# A minibinder on the surface of a CheW-like domain

The binder covered a largely hydrophobic patch on a CheW-like domain-containing protein from Nitrospirota. The patch was built from several strands, the end of a helix and a proline-containing loop, with charged residues around it.

Target sequence: MDEDTRFLILSLDGDSYALPISRLQEITVPRDIHKDDGLSTLFEGAVEYRGRPIPVLNPKKVLNLAGKPGGVLLVVKGAKGPLGVLADEVREIIESNQKPAPVPAGVMDRGIRVFRGLIRHKGELILLLNEDGLVQ

Starting minibinder, 63 residues: DRIRRRRFRVLRRILLVFFRQNRGKNLDYSKTFSFFRKWAKVYLDGDLSDEEFERGFDEAANQ

Here is the predicted structure of the unmutated complex.
Amino acid sequence: MDEDTRFLILSLDGDSYALPISRLQEITVPRDIHKDDGLSTLFEGAVEYRGRPIPVLNPKKVLNLAGKPGGVLLVVKGAKGPLGVLADEVREIIESNQKPAPVPAGVMDRGIRVFRGLIRHKGELILLLNEDGLVQ
Amino acid sequence: DRIRRRRFRVLRRILLVFFRQNRGKNLDYSKTFSFFRKWAKVYLDGDLSDEEFERGFDEAANQ
């Protein structure tokens, strides 16, 4: 089992977040997002990706952030297939060989599922998103 | 100062998400407070005073 060491740094409402490069399938522009009443309000809708519709998540809704949905579409490999994730900007790719610091997993069976950990990069803390936890 | 503000924003984001995900559930406030305070001392490196932590925790819990 390979440990992720490379991360895409993206922005949401002015703050940086990270995703593992190993989960990233494409960076593109969100075009023709169509509404899908079967999706929760966390989603902006669905887009066509390689001949099939995929859901497009607005992580600002998950993280209680304000502002318009991001103008960059990140297609990530999720547990249930490809997932679109909207970001404001893609900032850089970093490499970190240190194991991400834990984010509290649970207090009496209550936990935070949207973050996988914390990355320290150039003296800054960056929240590592859990691509599988964003939709739960 | 800049580091302290970033640590506080990280703490606040984590706490808001936690309380949002556990909305309507029974939480032991004292145990939850102690758990996050202990975590913050280890991973946010004590850059936050007890007063700053308590304020951030209470603000997140009451939203």

The binder's first helix laid V10, I14 and V17 against target L63, V103, V114, F115 and L127, while its arginines paired with target D15 and E124. The second helix presented F35, F36, W39 and Y43 to the target loop running from A101 to P104.

All structures, and all verdicts on whether binding rose, fell or held, were computed rather than measured. Each step was made on the best design so far, called the reference.

## Contacts along the two interface helices

Step 1 was R9H/W39H. Binder R9 had formed a salt bridge with target D15, while W39 had rested against target V103, P104 and L118 and hydrogen-bonded to the P102 backbone. The result was predicted to be a far looser binder than the starting design. It could not be placed reliably on the target. Histidine is smaller than tryptophan and, unlike arginine, mostly uncharged, so either change could have been responsible.

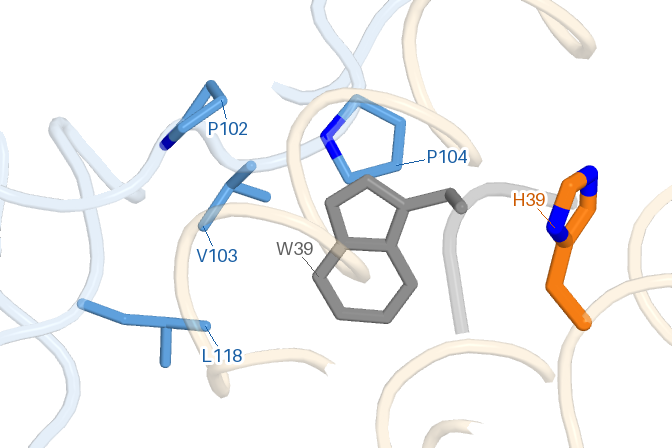
W39H laid onto the reference pose near target P102, V103, P104 and L118, with the old side chain gray, the new one orange and target residues blue. Dashes in these pictures mark polar contacts in a single prediction; the text follows the consensus of the predictions, so the two can differ.

Step 2, R20Y/F36Y, replaced an arginine that touched and hydrogen-bonded to target N64, and a phenylalanine lying against target P104. Against the reference, the pair lost heavily on predicted binding. No trustworthy complex emerged. The missing arginine may have mattered, or the added hydroxyl at position 36 may have suited its nonpolar surroundings poorly.

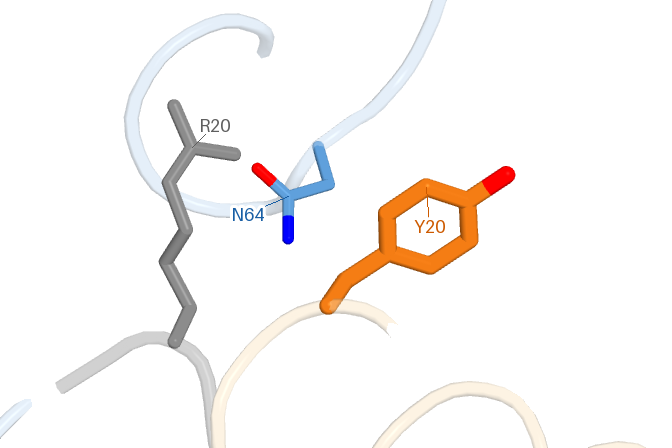
R20Y superimposed on the reference pose beside target N64.

In step 3, R2N/I14E, the old residues were R2, paired with target E124, and I14, nestled among target V103, F115 and L127. In the model, these changes seemed to hurt binding badly. The binder's position became uncertain. Burying a carboxylate among hydrophobic side chains is costly, which made I14E the natural suspect, although it was not tested alone.

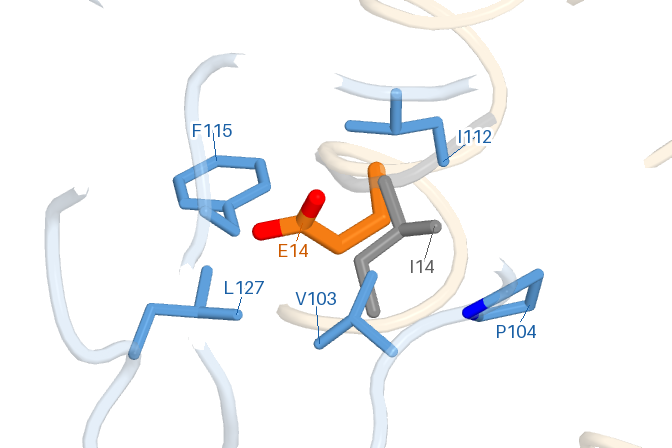
I14E laid onto the reference pose among target V103, F115 and L127.

## The third helix

Step 4, F53V, altered a binder residue with no steady hold on the target. The F53V form was predicted to grip more tightly, and it became the reference. V53 made no steady contact either, but binder I14 now reached target P104, and R20 hydrogen-bonded to the backbone of target V62. A smaller side chain may have let the helices settle differently, so any benefit was presumably indirect.

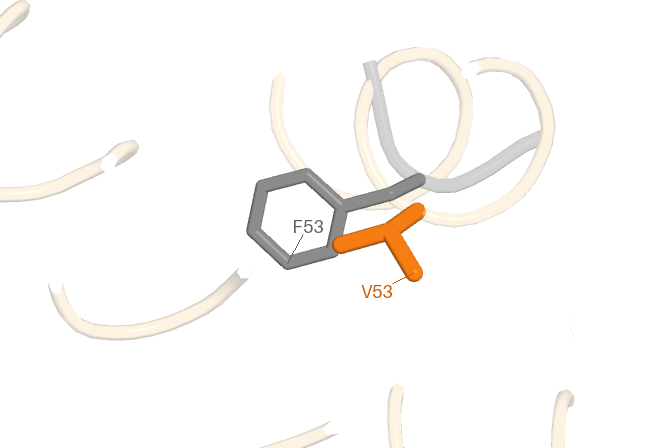
F53V, with no target residue close enough to be drawn.

## The proline loop and the charged rim

Step 5 tested W39T alone, at the tryptophan that lay against target P104 and L118 and bonded to the P102 backbone. The resulting binder was computed to be far looser than the reference. It had no well-defined placement. Threonine probably could neither cover the same surface nor reach that backbone.

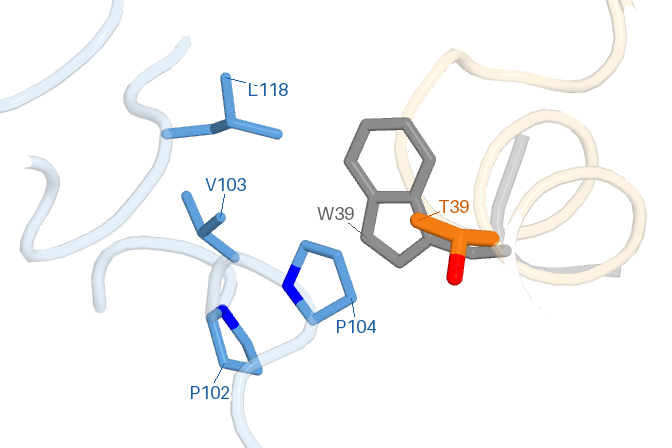
W39T beside target P102, V103, P104 and L118.

Step 6 was R7Q/R9L. Binder R7 had leaned on target L125, close to the like charge of target R120, and R9 had paired with target D15. Against the reference, this variant was expected to lose by a wide margin. Q7 kept the L125 contact, but L9 only grazed D15. Binder R13 gave up its bond to the target L63 backbone and engaged target D15 and Y17, while V10 gained target L125. Removing a possible repulsion and finding D15 a new partner apparently did not make up for the two arginines.

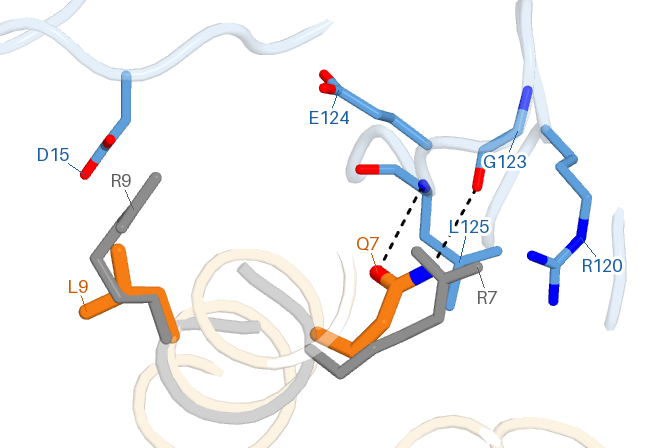
R7Q/R9L with target D15, R120, E124 and L125.

Step 7, R6H/K25R, changed an arginine that by then only brushed target E124 and a loop lysine near target R110. The pair seemed to help predicted binding and joined F53V in the reference. H6 settled against target E124 and L125 and hydrogen-bonded to the L125 backbone. R25, still near R110, touched target M108, and binder R2 regained its salt bridge with E124. A compact ring plausibly fitted that strand better than a long, flexible arginine, but the credit could not be divided between the changes.

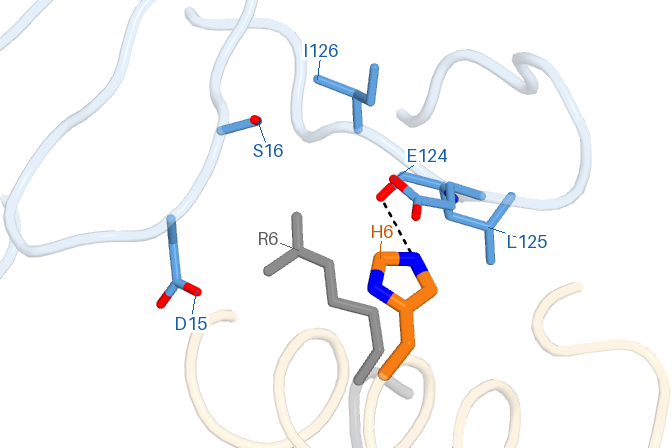
R6H with target D15, S16, E124, L125 and I126.

Step 8, W39D, replaced the indole spanning target P102, P104 and L118 with a carboxylate. Compared with the reference, the computed verdict was far worse. No dependable binding mode was found, probably because a short, charged side chain was a poor match for proline and leucine.

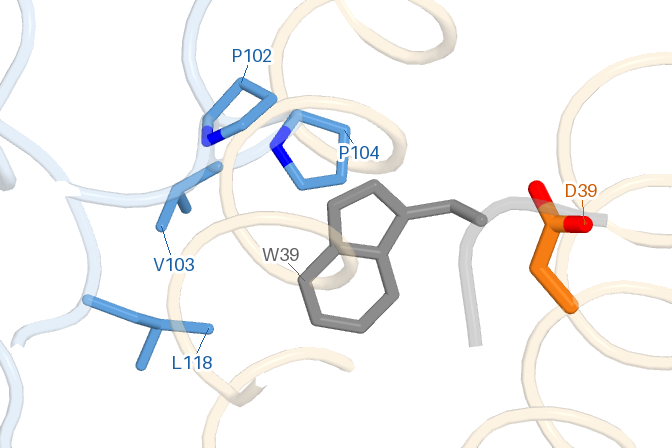
W39D laid onto the reference pose near target P102, P104 and L118.

Step 9, T32V/W39D, combined that replacement with one at binder T32, which had no consistent target contact. This form was predicted to grip far less tightly. The binder shifted, with D39 touching target P104 and bonding to the G106 backbone instead of P102, and V32 just skimming target V107. Binder V10 and I14 gained leucine contacts on the target, but F35 left P104 and R25 left M108. The rearrangement evidently could not replace the tryptophan.

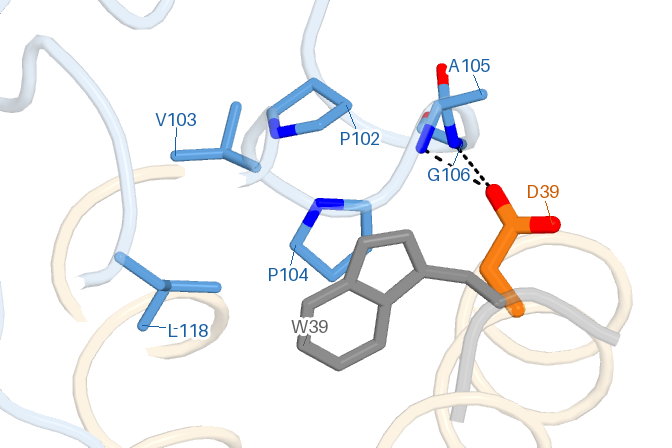
W39D with target P102, P104, G106 and L118.

Step 10, W39K, put a positive charge where the tryptophan met target P102, P104 and L118. The outcome was a far looser predicted binder than the reference. K39 retained P104 but lost L118 and the backbone bond, and scattered gains elsewhere came with losses at binder F35 and R25. Since threonine and both charges had fared badly, the likely common cause was the missing indole.

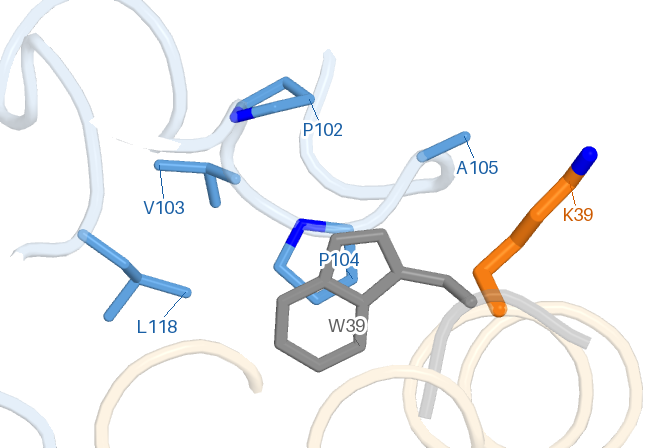
W39K beside target P102, P104 and L118.

## Both ends of the first helix and the binder's loops

Step 11, N22D, added a charge to a binder residue that lightly touched target M108. Against the reference, it lost on modelled binding. D22 only brushed target R110. Binder F18 and Q21 gained target I112, and Q21 bonded to the target R113 backbone, while I14 lost target V103 and R25 lost M108. The charge may have disturbed the helix's seating, though the contacts gave no clear explanation.

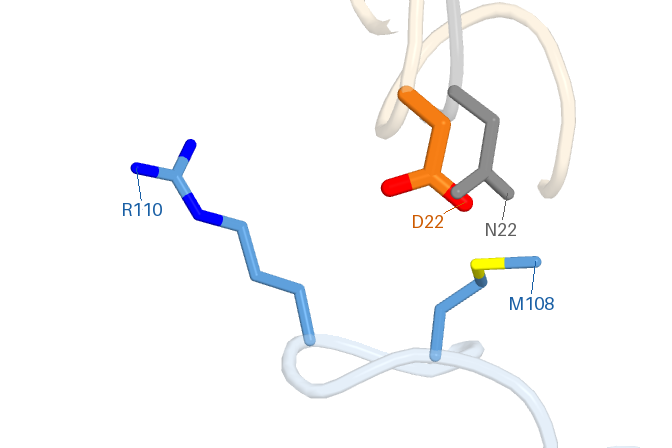
N22D near target M108 and R110.

Step 12, R2Q/D45N, neutralized the binder's side of two salt bridges, R2 to target E124 and D45 to target R120. By the calculation, this seemed to hurt binding. Q2 had no lasting contact and N45 scarcely reached R120. At least one of those charge pairs was probably useful.

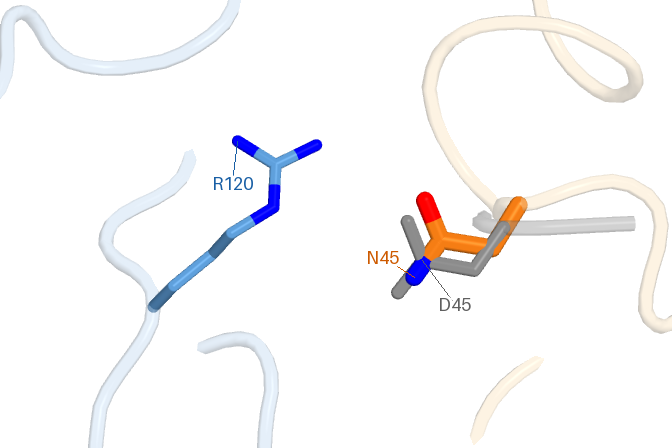
D45N beside target R120.

Step 13 was R7M. Binder R7 lay on target L125 near R120, and in this reference it also hydrogen-bonded to the target G123 backbone. Set beside the reference, the variant was predicted to be worse. M7 preserved the L125 packing but not the bond, and binder I14 lost target V103. Arginine's polar tip may have been worth more than any repulsion cost, which would also fit the result with R7Q/R9L.

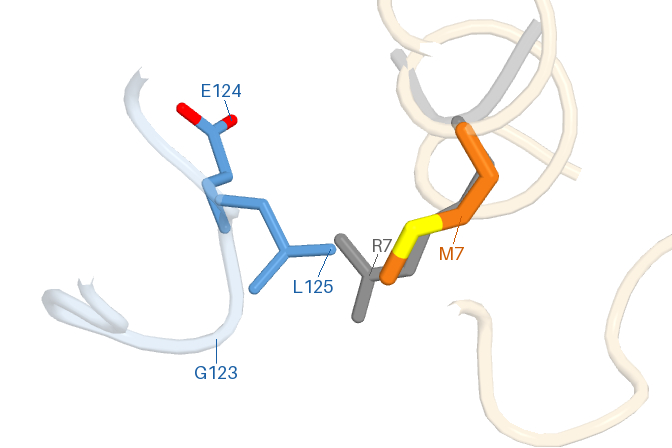
R7M with target G123, E124 and L125.

Step 14, V17M/N22V, changed a valine resting on target V114 and F115 and the asparagine at the edge of target M108. This form was predicted to grip about as tightly as the reference and was not kept. M17 added target L63 and V22 sat against M108, which binder R25 released. Extra hydrophobic contact here apparently brought no net gain.

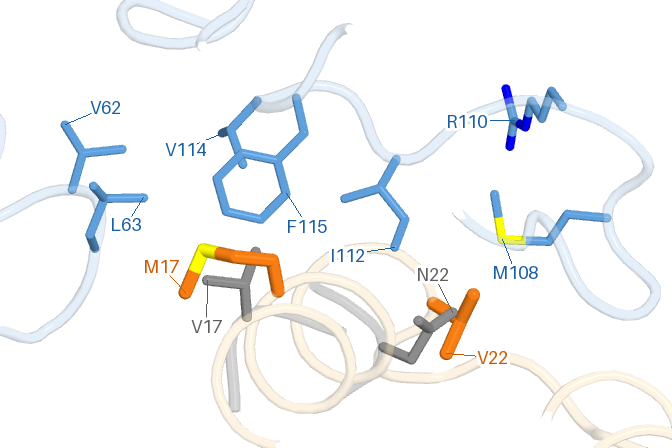
V17M/N22V with target L63, M108, V114 and F115.

Step 15 evaluated N22M, again at the asparagine that grazed target M108. The resulting binder was computed to be about as tight as the reference, which stayed in place. M22 found no steady partner. Position 22 thus seemed to tolerate uncharged replacements better than aspartate.

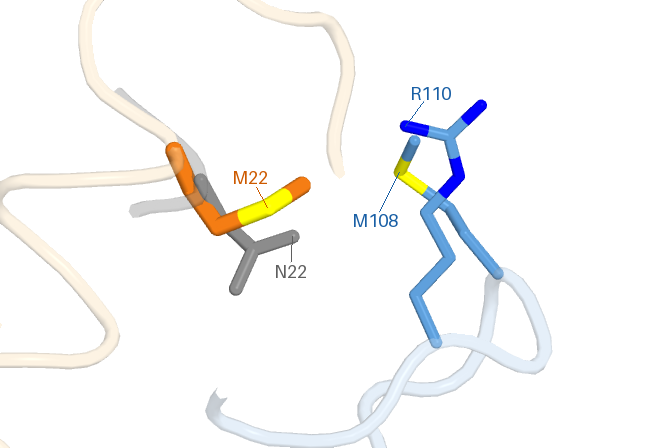
N22M near target M108 and R110.

Step 16 was I3R/R20F. Binder I3 had marginal contact with target G123, and R20 lay against target N64. Against the reference, the pair won on predicted binding and was carried forward. R3 stayed marginal and F20 kept the N64 contact. Binder Q21 gained a bond to the target V62 backbone, V17 exchanged target V114 for L63, and R25 left M108. The phenyl ring may have seated this end of the helix better, although a contribution from R3 could not be excluded.

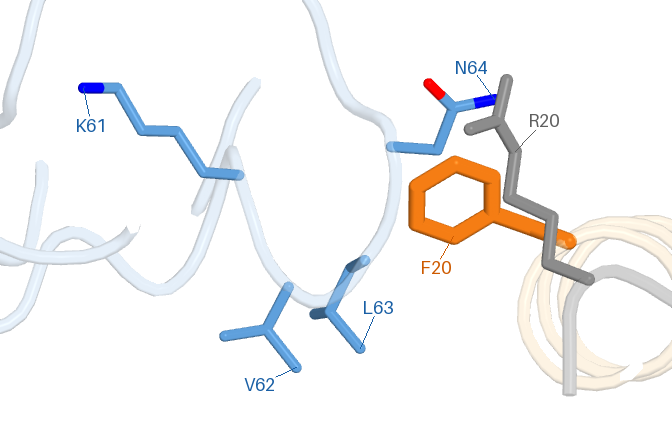
R20F with target K61, V62, L63 and N64.

## The second helix and its flanking polar contacts

Step 17, Q21K/W39D, replaced the glutamine that bonded to target V62 and touched V114, along with the tryptophan on target P102, P104 and L118. The changes seemed to hurt modelled binding severely. The binder could not be positioned with confidence. W39D alone had done as much earlier, so little could be learned about K21.

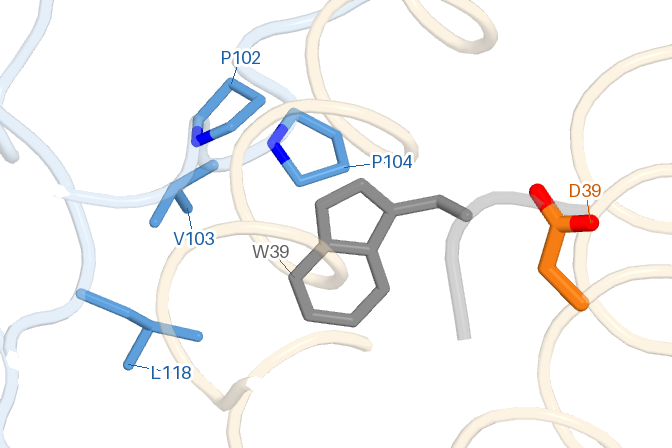
W39D superimposed on the reference pose near target P102, V103, P104 and L118.

Step 18, F36P/D45N, changed the phenylalanine on target P104 and the aspartate paired with target R120. Relative to the reference, the prediction was far worse. No reliable complex was obtained. Proline lacks a backbone NH and may have distorted the second helix, though its effect could not be separated from that of the lost charge.

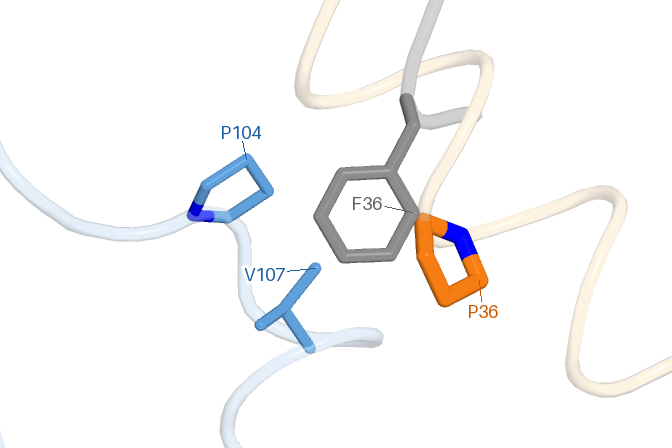
F36P near target P104 and V107.

## The interface as a whole

The best design came from step 16 and carried I3R/R6H/R20F/K25R/F53V. It was predicted to bind far better than the start, with a confidently modelled interface in which binder R25 paired with target D109.

Final sequence: DRRRRHRFRVLRRILLVFFFQNRGRNLDYSKTFSFFRKWAKVYLDGDLSDEEVERGFDEAANQ

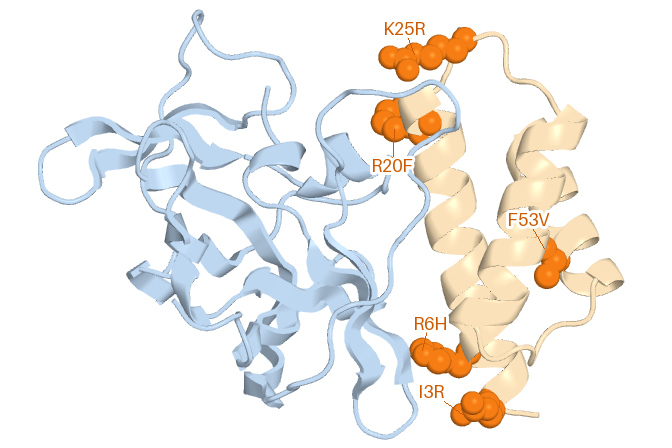
The final complex, with the target pale blue, the binder pale orange and side chains that differ from the start shown as orange spheres.

The predictions favored an aromatic face against the target's proline loop. The firmest evidence was for binder W39, which combined broad packing on target P104 and L118 with a hydrogen bond to the P102 backbone. Binder F35, F36 and Y43 surrounded it, and I14 and V17 supplied nonpolar contacts from the first helix, though none of these was tested alone.

Around that center, the predictions favored arginine at binder position 7. With the caution due to paired changes, they also favored H6 against the target L125 backbone, F20 on target N64, and R9 and D45 opposite target D15 and R120. Away from the interface, valine was preferred to phenylalanine at binder position 53.

They argued most clearly against small or charged residues at binder position 39, and also against methionine at 7 and aspartate at 22. Charge at 14 and proline or tyrosine at 36 were probably unfavorable too, although each was seen only alongside another change.